# An antibody Fv against fission yeast Yaf9

A loop lysine stands out at this site on Yaf9, the AF-9 homolog of Schizosaccharomyces pombe: in the starting model, aspartates from both antibody chains pair with it. All structures and binding effects here are computed, not measured, and may be mistaken.

Target: MAPNTRVSKCQISRPILVGNDAKPLTKEEKEKAPTDHTHTWRIFVEGVDGEDISKWVRKVVFKLHDTYNNPTRTIESPPFEVIETGWGEFDIMVRIFFAPEAHEKALTFYHHLKLHPYGPRMEEMKASGGLVESVQYEEIVFNEPFEYTYKLLSQNPIGDGHGLAVESEPDHPFSQQLEQDEADKLDFAIQEVKKTIEMYKQQVQSLQGQKSSTPVE

Starting Fv: VH: QVQLVQSGAEVKKPGASVKVSCKASGYTFTSYYMNWVRQAPGQGLEWIGVINPSGGSTWLDQKFKDRVTITVDKSTSTAYMELSSLRSEDTAVYYCARSGYRQKSGPDYFDYWGQGTLVTVSS VL: EIVLTQSPATLSLSPGERATLSCRASQSVDYSGYDYMNWFQQKPGQPPKLLIHDASNRATGVPSRFSGSGSGTDFTLTISSLEPEDFAVYFCQQYSDWPYTFGGGTKVEIK

The two are predicted to dock like this:
Amino acid sequence: MAPNTRVSKCQISRPILVGNDAKPLTKEEKEKAPTDHTHTWRIFVEGVDGEDISKWVRKVVFKLHDTYNNPTRTIESPPFEVIETGWGEFDIMVRIFFAPEAHEKALTFYHHLKLHPYGPRMEEMKASGGLVESVQYEEIVFNEPFEYTYKLLSQNPIGDGHGLAVESEPDHPFSQQLEQDEADKLDFAIQEVKKTIEMYKQQVQSLQGQKSSTPVE
Amino acid sequence: QVQLVQSGAEVKKPGASVKVSCKASGYTFTSYYMNWVRQAPGQGLEWIGVINPSGGSTWLDQKFKDRVTITVDKSTSTAYMELSSLRSEDTAVYYCARSGYRQKSGPDYFDYWGQGTLVTVSS
Amino acid sequence: EIVLTQSPATLSLSPGERATLSCRASQSVDYSGYDYMNWFQQKPGQPPKLLIHDASNRATGVPSRFSGSGSGTDFTLTISSLEPEDFAVYFCQQYSDWPYTFGGGTKVEIK
């Protein structure tokens, strides 16, 4: 493959989620964890709606608090995540790397690790047994990508063919289509969070009525 | 038109605190990182830290982390840097500088800087 | 932390001469063909102004007499023919890893 040609007038985007979940340690888990740890948590980078991002993400580096052993964690295959225990909240640097052949800069995100239920969803998190989620929607934009990346993304579209090349002229619908697609992806991520909340509410209701018939969900 | 306008010069005694503001205009405040950099008189530049205004997440140089707090007020598009337990070697011009948040928001290098805020710490 | 060493500390030159400024990083600032190295110009009483980003790309509005080169650990800023407004201090800056760091600067002054 000739690696040095960029596809002009092309902009391709892919959504990702960067976030963490956490819950209090169970009795069994606490026996295996350091004495002062209270929670298990998972920091991650993943696709929206089950998309496999490992096709274009080469690795993810998570930089944890300096008190963790080997605080720079390099994950080179999916799932792009780190699972740990701890007691405190801190900021995690998340750096996403692409294939060298793509000739794309690595991207850096900051994520505040959330362990405790607070904020607008506090009562919902407490009702779910202390399960906490903090997830942000991010979008990776490939501007005039190399042919390698263009072909890769064109062969793996995210539902509506957004991996296709688009001319970026002033009166072209390219910018309008990308803006609408970004808005649609954000709306989708919000609805997924709402669905997750509703699922947990149903589970809590089923547990509260556990003397009755089999719960739904 | 992008502008970063900082608060005025400050004179402080050792042990005091200072809070410098940086009001942003001409762009979507929450789409860019805000960095803080200082320069002692006649010296080079020293990066202090960065904040993502969208969620408030910060990353600080370790030499400052016990004394620096970086915050934002999204409603006024203003970033703040507070430095406590001031020493004479903290005398410097303090700059805010933005950098790209994502590829689509802009470049990930420092493209616009505030005018600087001189903080003088003298006994 | 990545240490940036600039040389020389001072260049004394006349308008029309070529200036060559060096910046050396204590470890590579490269990934995938991108060098995470920038150059800034600073005049007295002013904030730094971006000249070159990612080793060799001129920032918007920067004259073509400014050029950057190098990769990995060794970087150069060249001003092909000095103009009166080019007498200033120049800093290199890396953003490959945290903390971001700057070189100590090279002062270009009129002879």
């Amino acid at each position: 493959m000739a690696p040095n040609t960029r596809v002009s007038k092309c902009q391709i985007s892919r959504p990702i989620l960067v976030g963490n979940d956490a819950k209090p340690l169970t009795k069994e888990e606490k026996e295996k964890a350091p004495t002062d740890h209270t929670h298990t948590w998972r920091i991650f980078v993943e696709g929206v709606d089950g998309e496999d991002i490992s096709k274009w993400v080469r690795k993810v580096v998570f930089k944890l608090h300096d008190t963790y052993n080997n605080p720079t964690r390099t994950i080179e295959s999916p799932p792009f995540e780190v699972i740990e225990t701890g007691w405190g909240e801190f900021d995690i640097m998340v750096r996403i790397f692409f294939a060298p052949e793509a000739h794309e800069k690595a991207l850096t995100f900051y994520h505040h690790l959330k362990l405790h239920p607070y904020g607008p969803r506090m009562e919902e998190m407490k009702a779910s047994g202390g399960l906490v989620e903090s997830v942000q929607y991010e979008e990776i934009v490939f501007n005039e990508p190399f042919e390698y990346t263009y072909k890769l993304l064109s062969q793996n579209p995210i539902g509506d063919g957004h991996g296709l090349a688009v001319e970026s002229e002033p009166d072209h619908p390219f910018s309008q289509q990308l803006e609408q697609d970004e808005a649609d992806k954000l709306d989708f991520a919000i609805q997924e969070v709402k669905k997750t909340i509703e699922m947990y509410k149903q589970q809590v209701q089923s547990l509260q009525g556990q003397k009755s018939s089999t719960p739904v969900e | 038109q992008v502008q970063l306008v900082q608060s005025g010069a400050e004179v402080k005694k050792p042990g005091a605190s200072v809070k410098v503001s940086c009001k942003a205009s001409g762009y979507t405040f929450t789409s860019y990182y805000m960095n803080w950099v200082r320069q002692a008189p006649g010296q080079g530049l020293e990066w202090i830290g960065v904040i993502n205004p969208s969620g408030g997440s910060t990353w600080l140089d370790q030499k400052f982390k016990d004394r620096v707090t970086i915050t934002v007020d999204k409603s006024t598009s203003t970033a703040y840097m507070e430095l406590s337990s001031l020493r004479s070697e903290d005398t410097a011009v303090y700059y805010c500088a933005r950098s790209g948040y994502r590829q689509k928001s802009g470049p990930d290098y420092f493209d616009y800087w505030g005018q600087g805020t001189l903080v003088t710490v003298s006994s | 932390e990545i240490v940036l060493t600039q040389s020389p500390a001072t260049l004394s030159l006349s308008p029309g001469e070529r200036a060559t400024l060096s910046c050396r990083a204590s470890q590579s600032v490269d990934y995938s063909g991108y060098d995470y190295m920038n150059w800034f110009q600073q005049k007295p009483g002013q904030p730094p102004k971006l000249l070159i980003h990612d080793a060799s790309n001129r920032a918007t509005g920067v004259p073509s007499r400014f050029s950057g080169s190098g990769s990995g650990t060794d970087f150069t800023l060249t001003i092909s023919s000095l103009e009166p407004e080019d007498f200033a201090v120049y800093f290199c800056q890396q953003y490959s890893d945290w903390p971001y760091t700057f070189g100590g600067g090279t002062k270009v002054e009129i002879k």

Heavy- and light-chain residues carry the prefixes H: and L:, and target residues have none. Numbering is sequential along each chain. The lysine, K105, meets H:D108, L:D54 and L:Y95, while Y110 lies against H:Y33, H:V50, H:W59 and L:W98. Each round modifies the incumbent, the best design so far.

## CDR-L1 and the heavy-chain loops

Round 1 tries L:S32N in CDR-L1, with no predicted change in binding. Serine only grazes the target around P100, whereas asparagine rests against that proline. Elsewhere, H:S105 gains contact with F98 and E104 but L:W98 loses Y110, so the changes may cancel. The starting design stays.

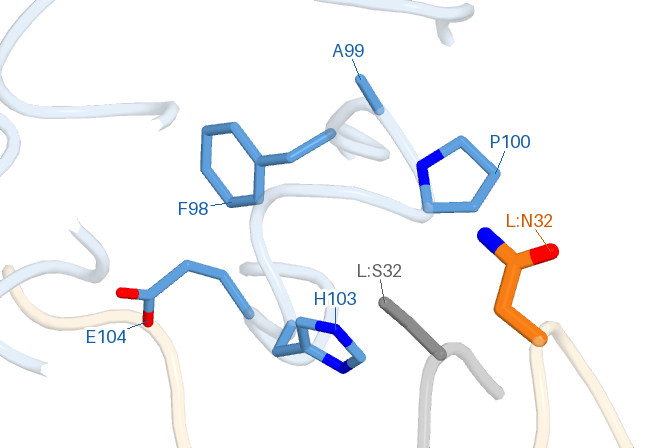
L:S32N near F98, P100, H103 and E104, with the old side chain gray, the new one orange and target residues blue. Each close-up shows one of several predicted models, with close polar atoms joined by dashes; the description keeps to bonds found in a majority of the models.

In round 2, H:G55R/H:K104R/L:S32N scores about level with the incumbent and is set aside. In CDR-H2, H:R55 reaches Q136, where glycine had no steady partner. In CDR-H3, H:R104 trades lysine's salt bridge with E182 for hydrogen bonds to the N143 and E144 backbone, but sits near the like charge of R6. L:N32 bonds to the F98 backbone, and the pose shifts.

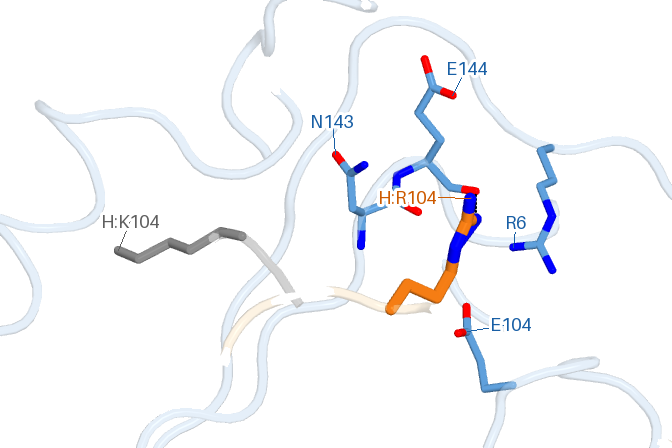
H:K104R with R6, E104, N143 and E144, the old binder overlaid on the new pose.

Round 3 takes H:G55R/H:K104R, which is predicted to impair binding. H:R55 again meets Q136, while H:R104 keeps the E182 salt bridge and adds V141, F174 and N143. However, the pose shifts, and H:Y33 and H:V50 come away from Y110, a loss that may outweigh the local gains.

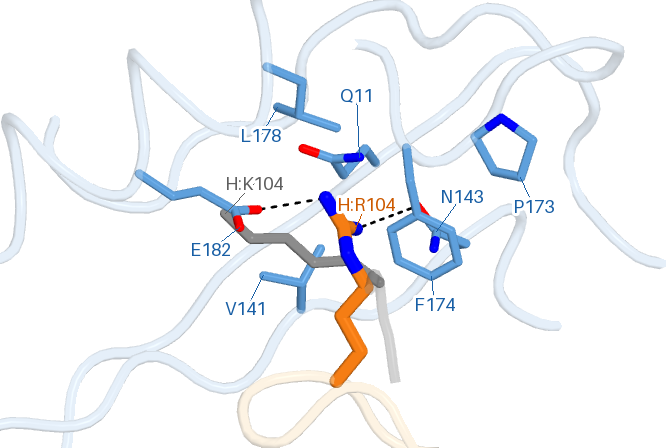
H:K104R with V141, N143, F174 and E182, the old binder overlaid on the new pose.

H:S105V, in round 4, scores far below the incumbent. This CDR-H3 serine has no steady target contact, and the valine variant cannot be placed reliably, so contacts do not explain the drop.

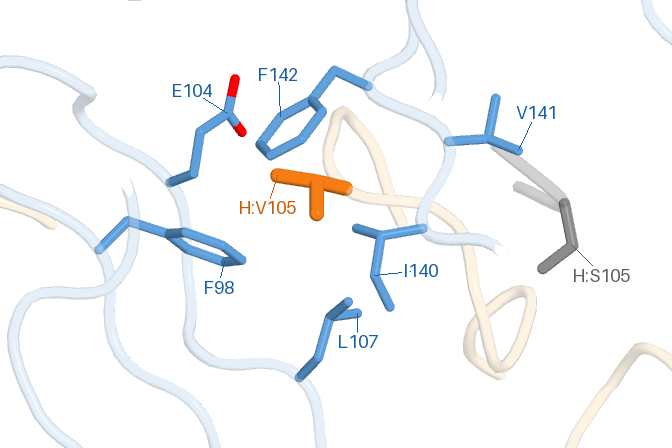
H:S105V near F98, E104 and V141, the old binder overlaid on the new pose.

## CDR-H2 and the target strands

Round 5 brings H:T58H, which is expected to enhance affinity and becomes the incumbent. Threonine hydrogen-bonds to D91 through both backbone and side chain, whereas histidine only brushes D91, Y110 and H112. Neighbouring H:S57 gains a hydrogen bond to the Y110 backbone, so the benefit may be indirect.

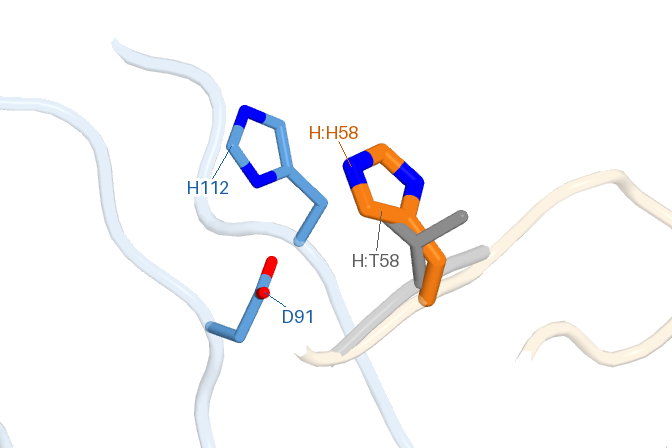
H:T58H beside D91 and H112, the old binder overlaid on the new pose.

In round 6, H:G55R alone leaves predicted binding about the same and is not kept. Unlike glycine, arginine lies against Q136, bonds to the Y137 backbone and pairs with E138. The shifted pose separates H:W59 from Y110 and H:D108 from K105, perhaps offsetting those gains.

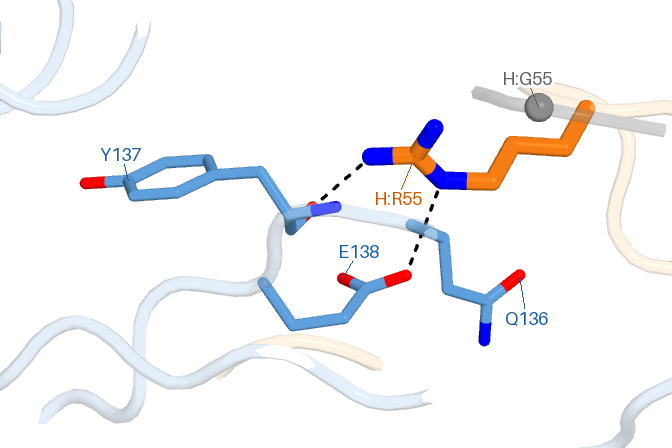
H:G55R beside Q136, Y137 and E138.

## CDR-H3 and the surroundings of K105

Round 7 tests H:R102T, which scores alongside the incumbent without displacing it. Arginine here only skims L107, and threonine is similarly loose near F109 and E138. As the pose moves, H:S105 gains bonds to the V141 backbone and H:D108 loses its K105 salt bridge.

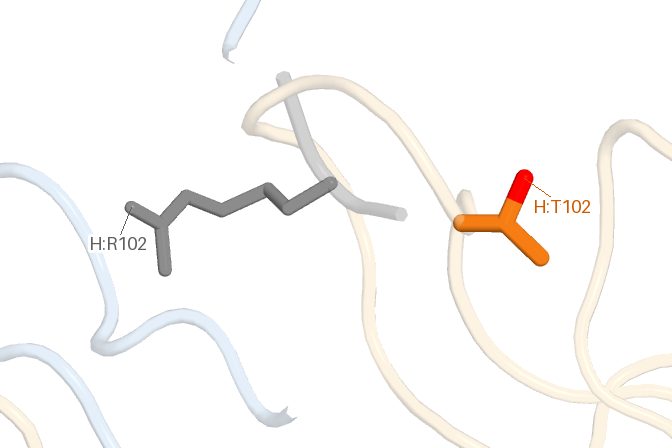
H:R102T, the old binder overlaid on the new pose, with no target residue close enough to draw.

Round 8, L:D54E in CDR-L2, is predicted to impair binding severely. Aspartate forms a salt bridge with K105, while the glutamate variant yields no dependable pose. Since the charge is unchanged, the extra methylene may be more than this spot accommodates.

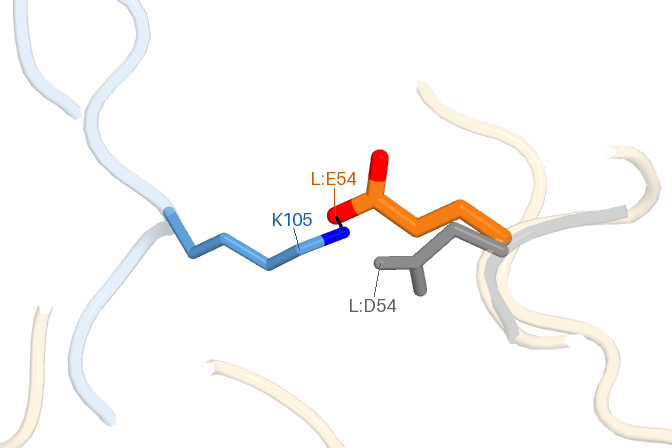
L:D54E with K105, the old binder overlaid on the new pose.

With H:Q62R/H:Q103I in round 9, expected affinity hardly moves, and the incumbent stays. Framework position H:62 exchanges a hydrogen bond to target H65 for a salt bridge with D66. Position H:103 remains marginal near V141. The pose shifts, and H:W59 and L:W98 lose packing.

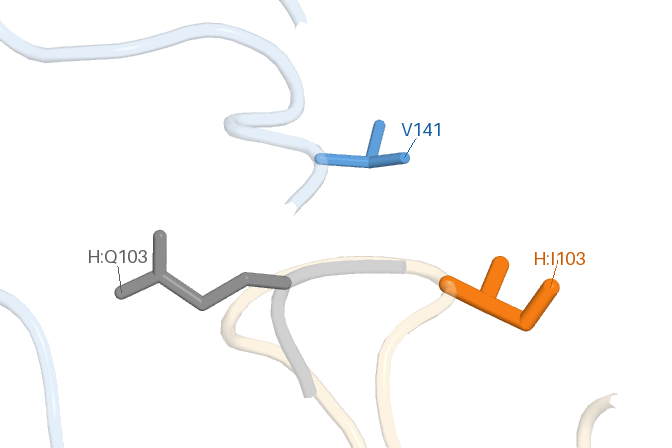
H:Q103I near V141, the old binder overlaid on the new pose.

Round 10 combines H:P107S/L:G33D, which scores slightly above the incumbent and is carried forward. Neither original residue has a steady partner. The new serine just reaches K105, the CDR-L1 aspartate makes no lasting contact, and H:D108 loses its K105 salt bridge. These contacts do not explain the gain, and neither replacement can be credited alone.

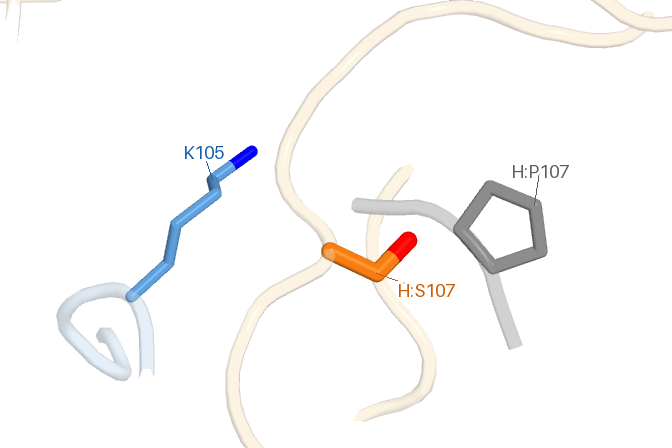
H:P107S near K105.

## CDR-H3 along the V141 strand

H:K104T, in round 11, is predicted to improve binding greatly and is adopted. Lysine at this stage simply lies against N143. In a shifted pose, threonine hydrogen-bonds to E104, packs against E104 and F142, and bonds to the V141 and N143 backbone. Both H:T104 and H:R102 now pair backbone to backbone with V141, in place of H:Q103, although H:R102 loses a salt bridge with E138. A short, strand-favouring side chain with a hydroxyl plausibly suits this pairing better than lysine or arginine.

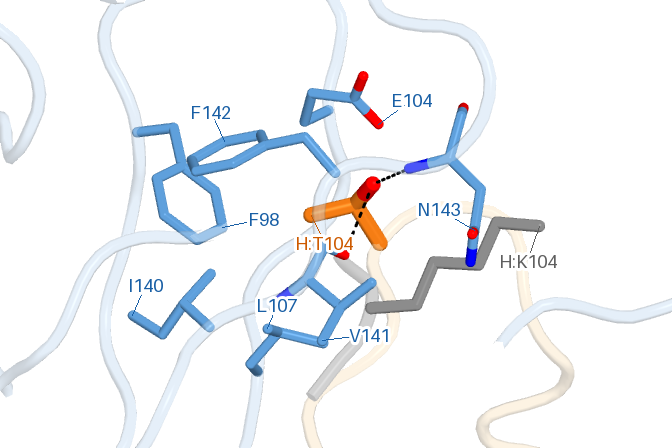
H:K104T with E104, V141, F142 and N143, the old binder overlaid on the new pose.

Round 12 introduces H:R102T/H:Q103I, which is expected to reduce affinity. H:T102 keeps the V141 backbone bond but lacks arginine's packing against F109, E139 and V141. Position H:103 switches from F174 to V141, and H:T104 loses its N143 bond. Both replacements appeared in neutral rounds earlier, suggesting these positions matter more once the loop is closely seated.

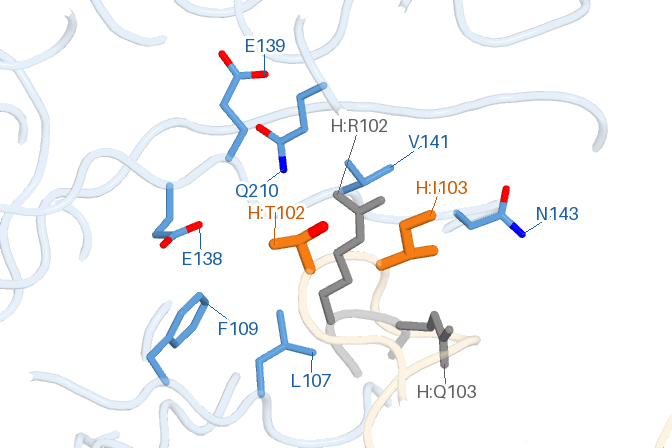
H:R102T/H:Q103I with F109, E139, V141 and N143.

In round 13, H:Y101W scores below the incumbent. Tryptophan retains packing against F109 and E138 and reaches L186, but gives up tyrosine's hydrogen bond to E138. H:R102 and H:T104 also lose strand contacts, so the larger ring may unsettle the loop.

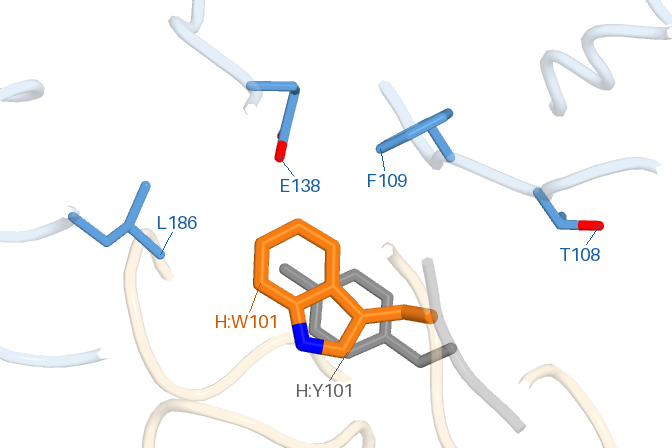
H:Y101W with T108, F109, E138 and L186.

## Around E138, F98 and N143

Round 14 pairs H:G55R/L:S32N, which is predicted to improve binding slightly and becomes the incumbent. Where glycine had no steady contact, H:R55 bonds to the Y137 backbone and forms a salt bridge with E138. L:N32 replaces serine's faint touch on K59 with a bond to the F98 backbone. Neither helped alone on earlier incumbents, so the gain may depend on the combination or the newer pose.

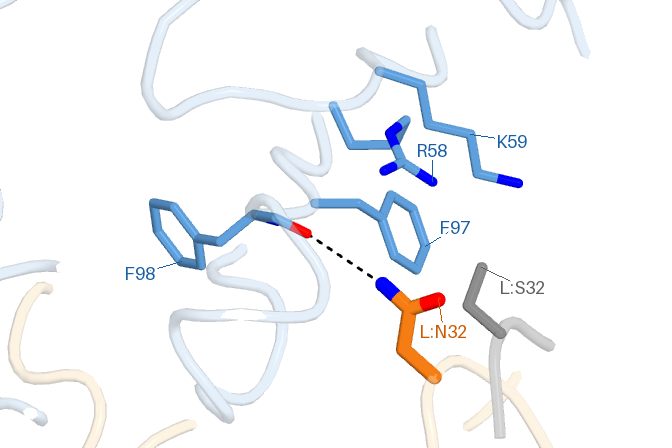
L:S32N with R58, K59, F97 and F98.

Round 15 applies H:S105V, which is expected to reduce affinity and is dropped. Serine now both touches and hydrogen-bonds to N143, while valine keeps only the packing. That bond is absent in the starting design, where valine also fares badly, so its branched bulk may additionally disturb the loop.

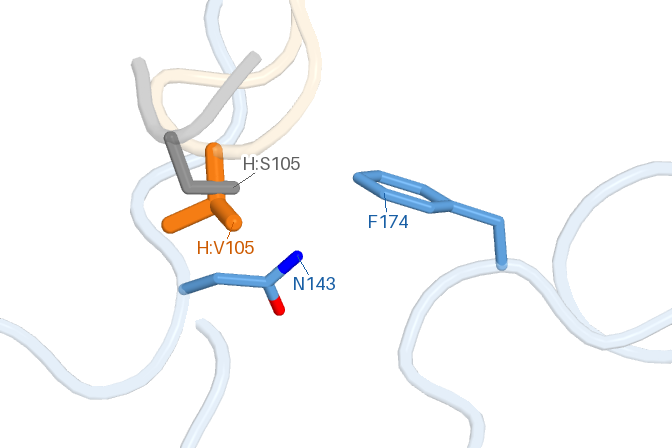
H:S105V with N143 and F174.

## The whole interface

The best design comes from round 14 and scores far above the start, with a confidently modelled interface. It carries H:G55R/H:T58H/H:K104T/H:P107S/L:S32N/L:G33D.

Final Fv: VH: QVQLVQSGAEVKKPGASVKVSCKASGYTFTSYYMNWVRQAPGQGLEWIGVINPSRGSHWLDQKFKDRVTITVDKSTSTAYMELSSLRSEDTAVYYCARSGYRQTSGSDYFDYWGQGTLVTVSS VL: EIVLTQSPATLSLSPGERATLSCRASQSVDYNDYDYMNWFQQKPGQPPKLLIHDASNRATGVPSRFSGSGSGTDFTLTISSLEPEDFAVYFCQQYSDWPYTFGGGTKVEIK

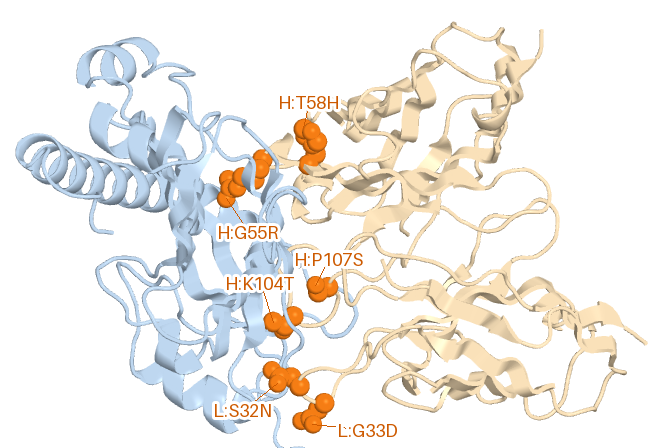
The final complex, with the target pale blue, the binder pale orange and side chains that differ from the start as orange spheres.

The predictions favour a CDR-H3 that pairs with the V141 backbone, with threonine at H:104, tyrosine at H:101 for E138, and serine at H:105 for N143. The long side chains of H:R102 and H:Q103 together cover F109, E139 and F174. K105 is held by the short acid L:D54 and tyrosines L:Y34, L:Y95 and H:Y109, while Y110 takes hydrophobic packing from H:Y33, H:V50 and H:W59. Histidine is preferred over threonine at H:58, and H:R55 with L:N32 adds a small predicted gain.

The models argue against lengthening L:D54, placing valine at H:105, enlarging H:Y101, or shortening H:R102 and H:Q103 together. They also show little reward for new peripheral contacts that come at the cost of packing around Y110.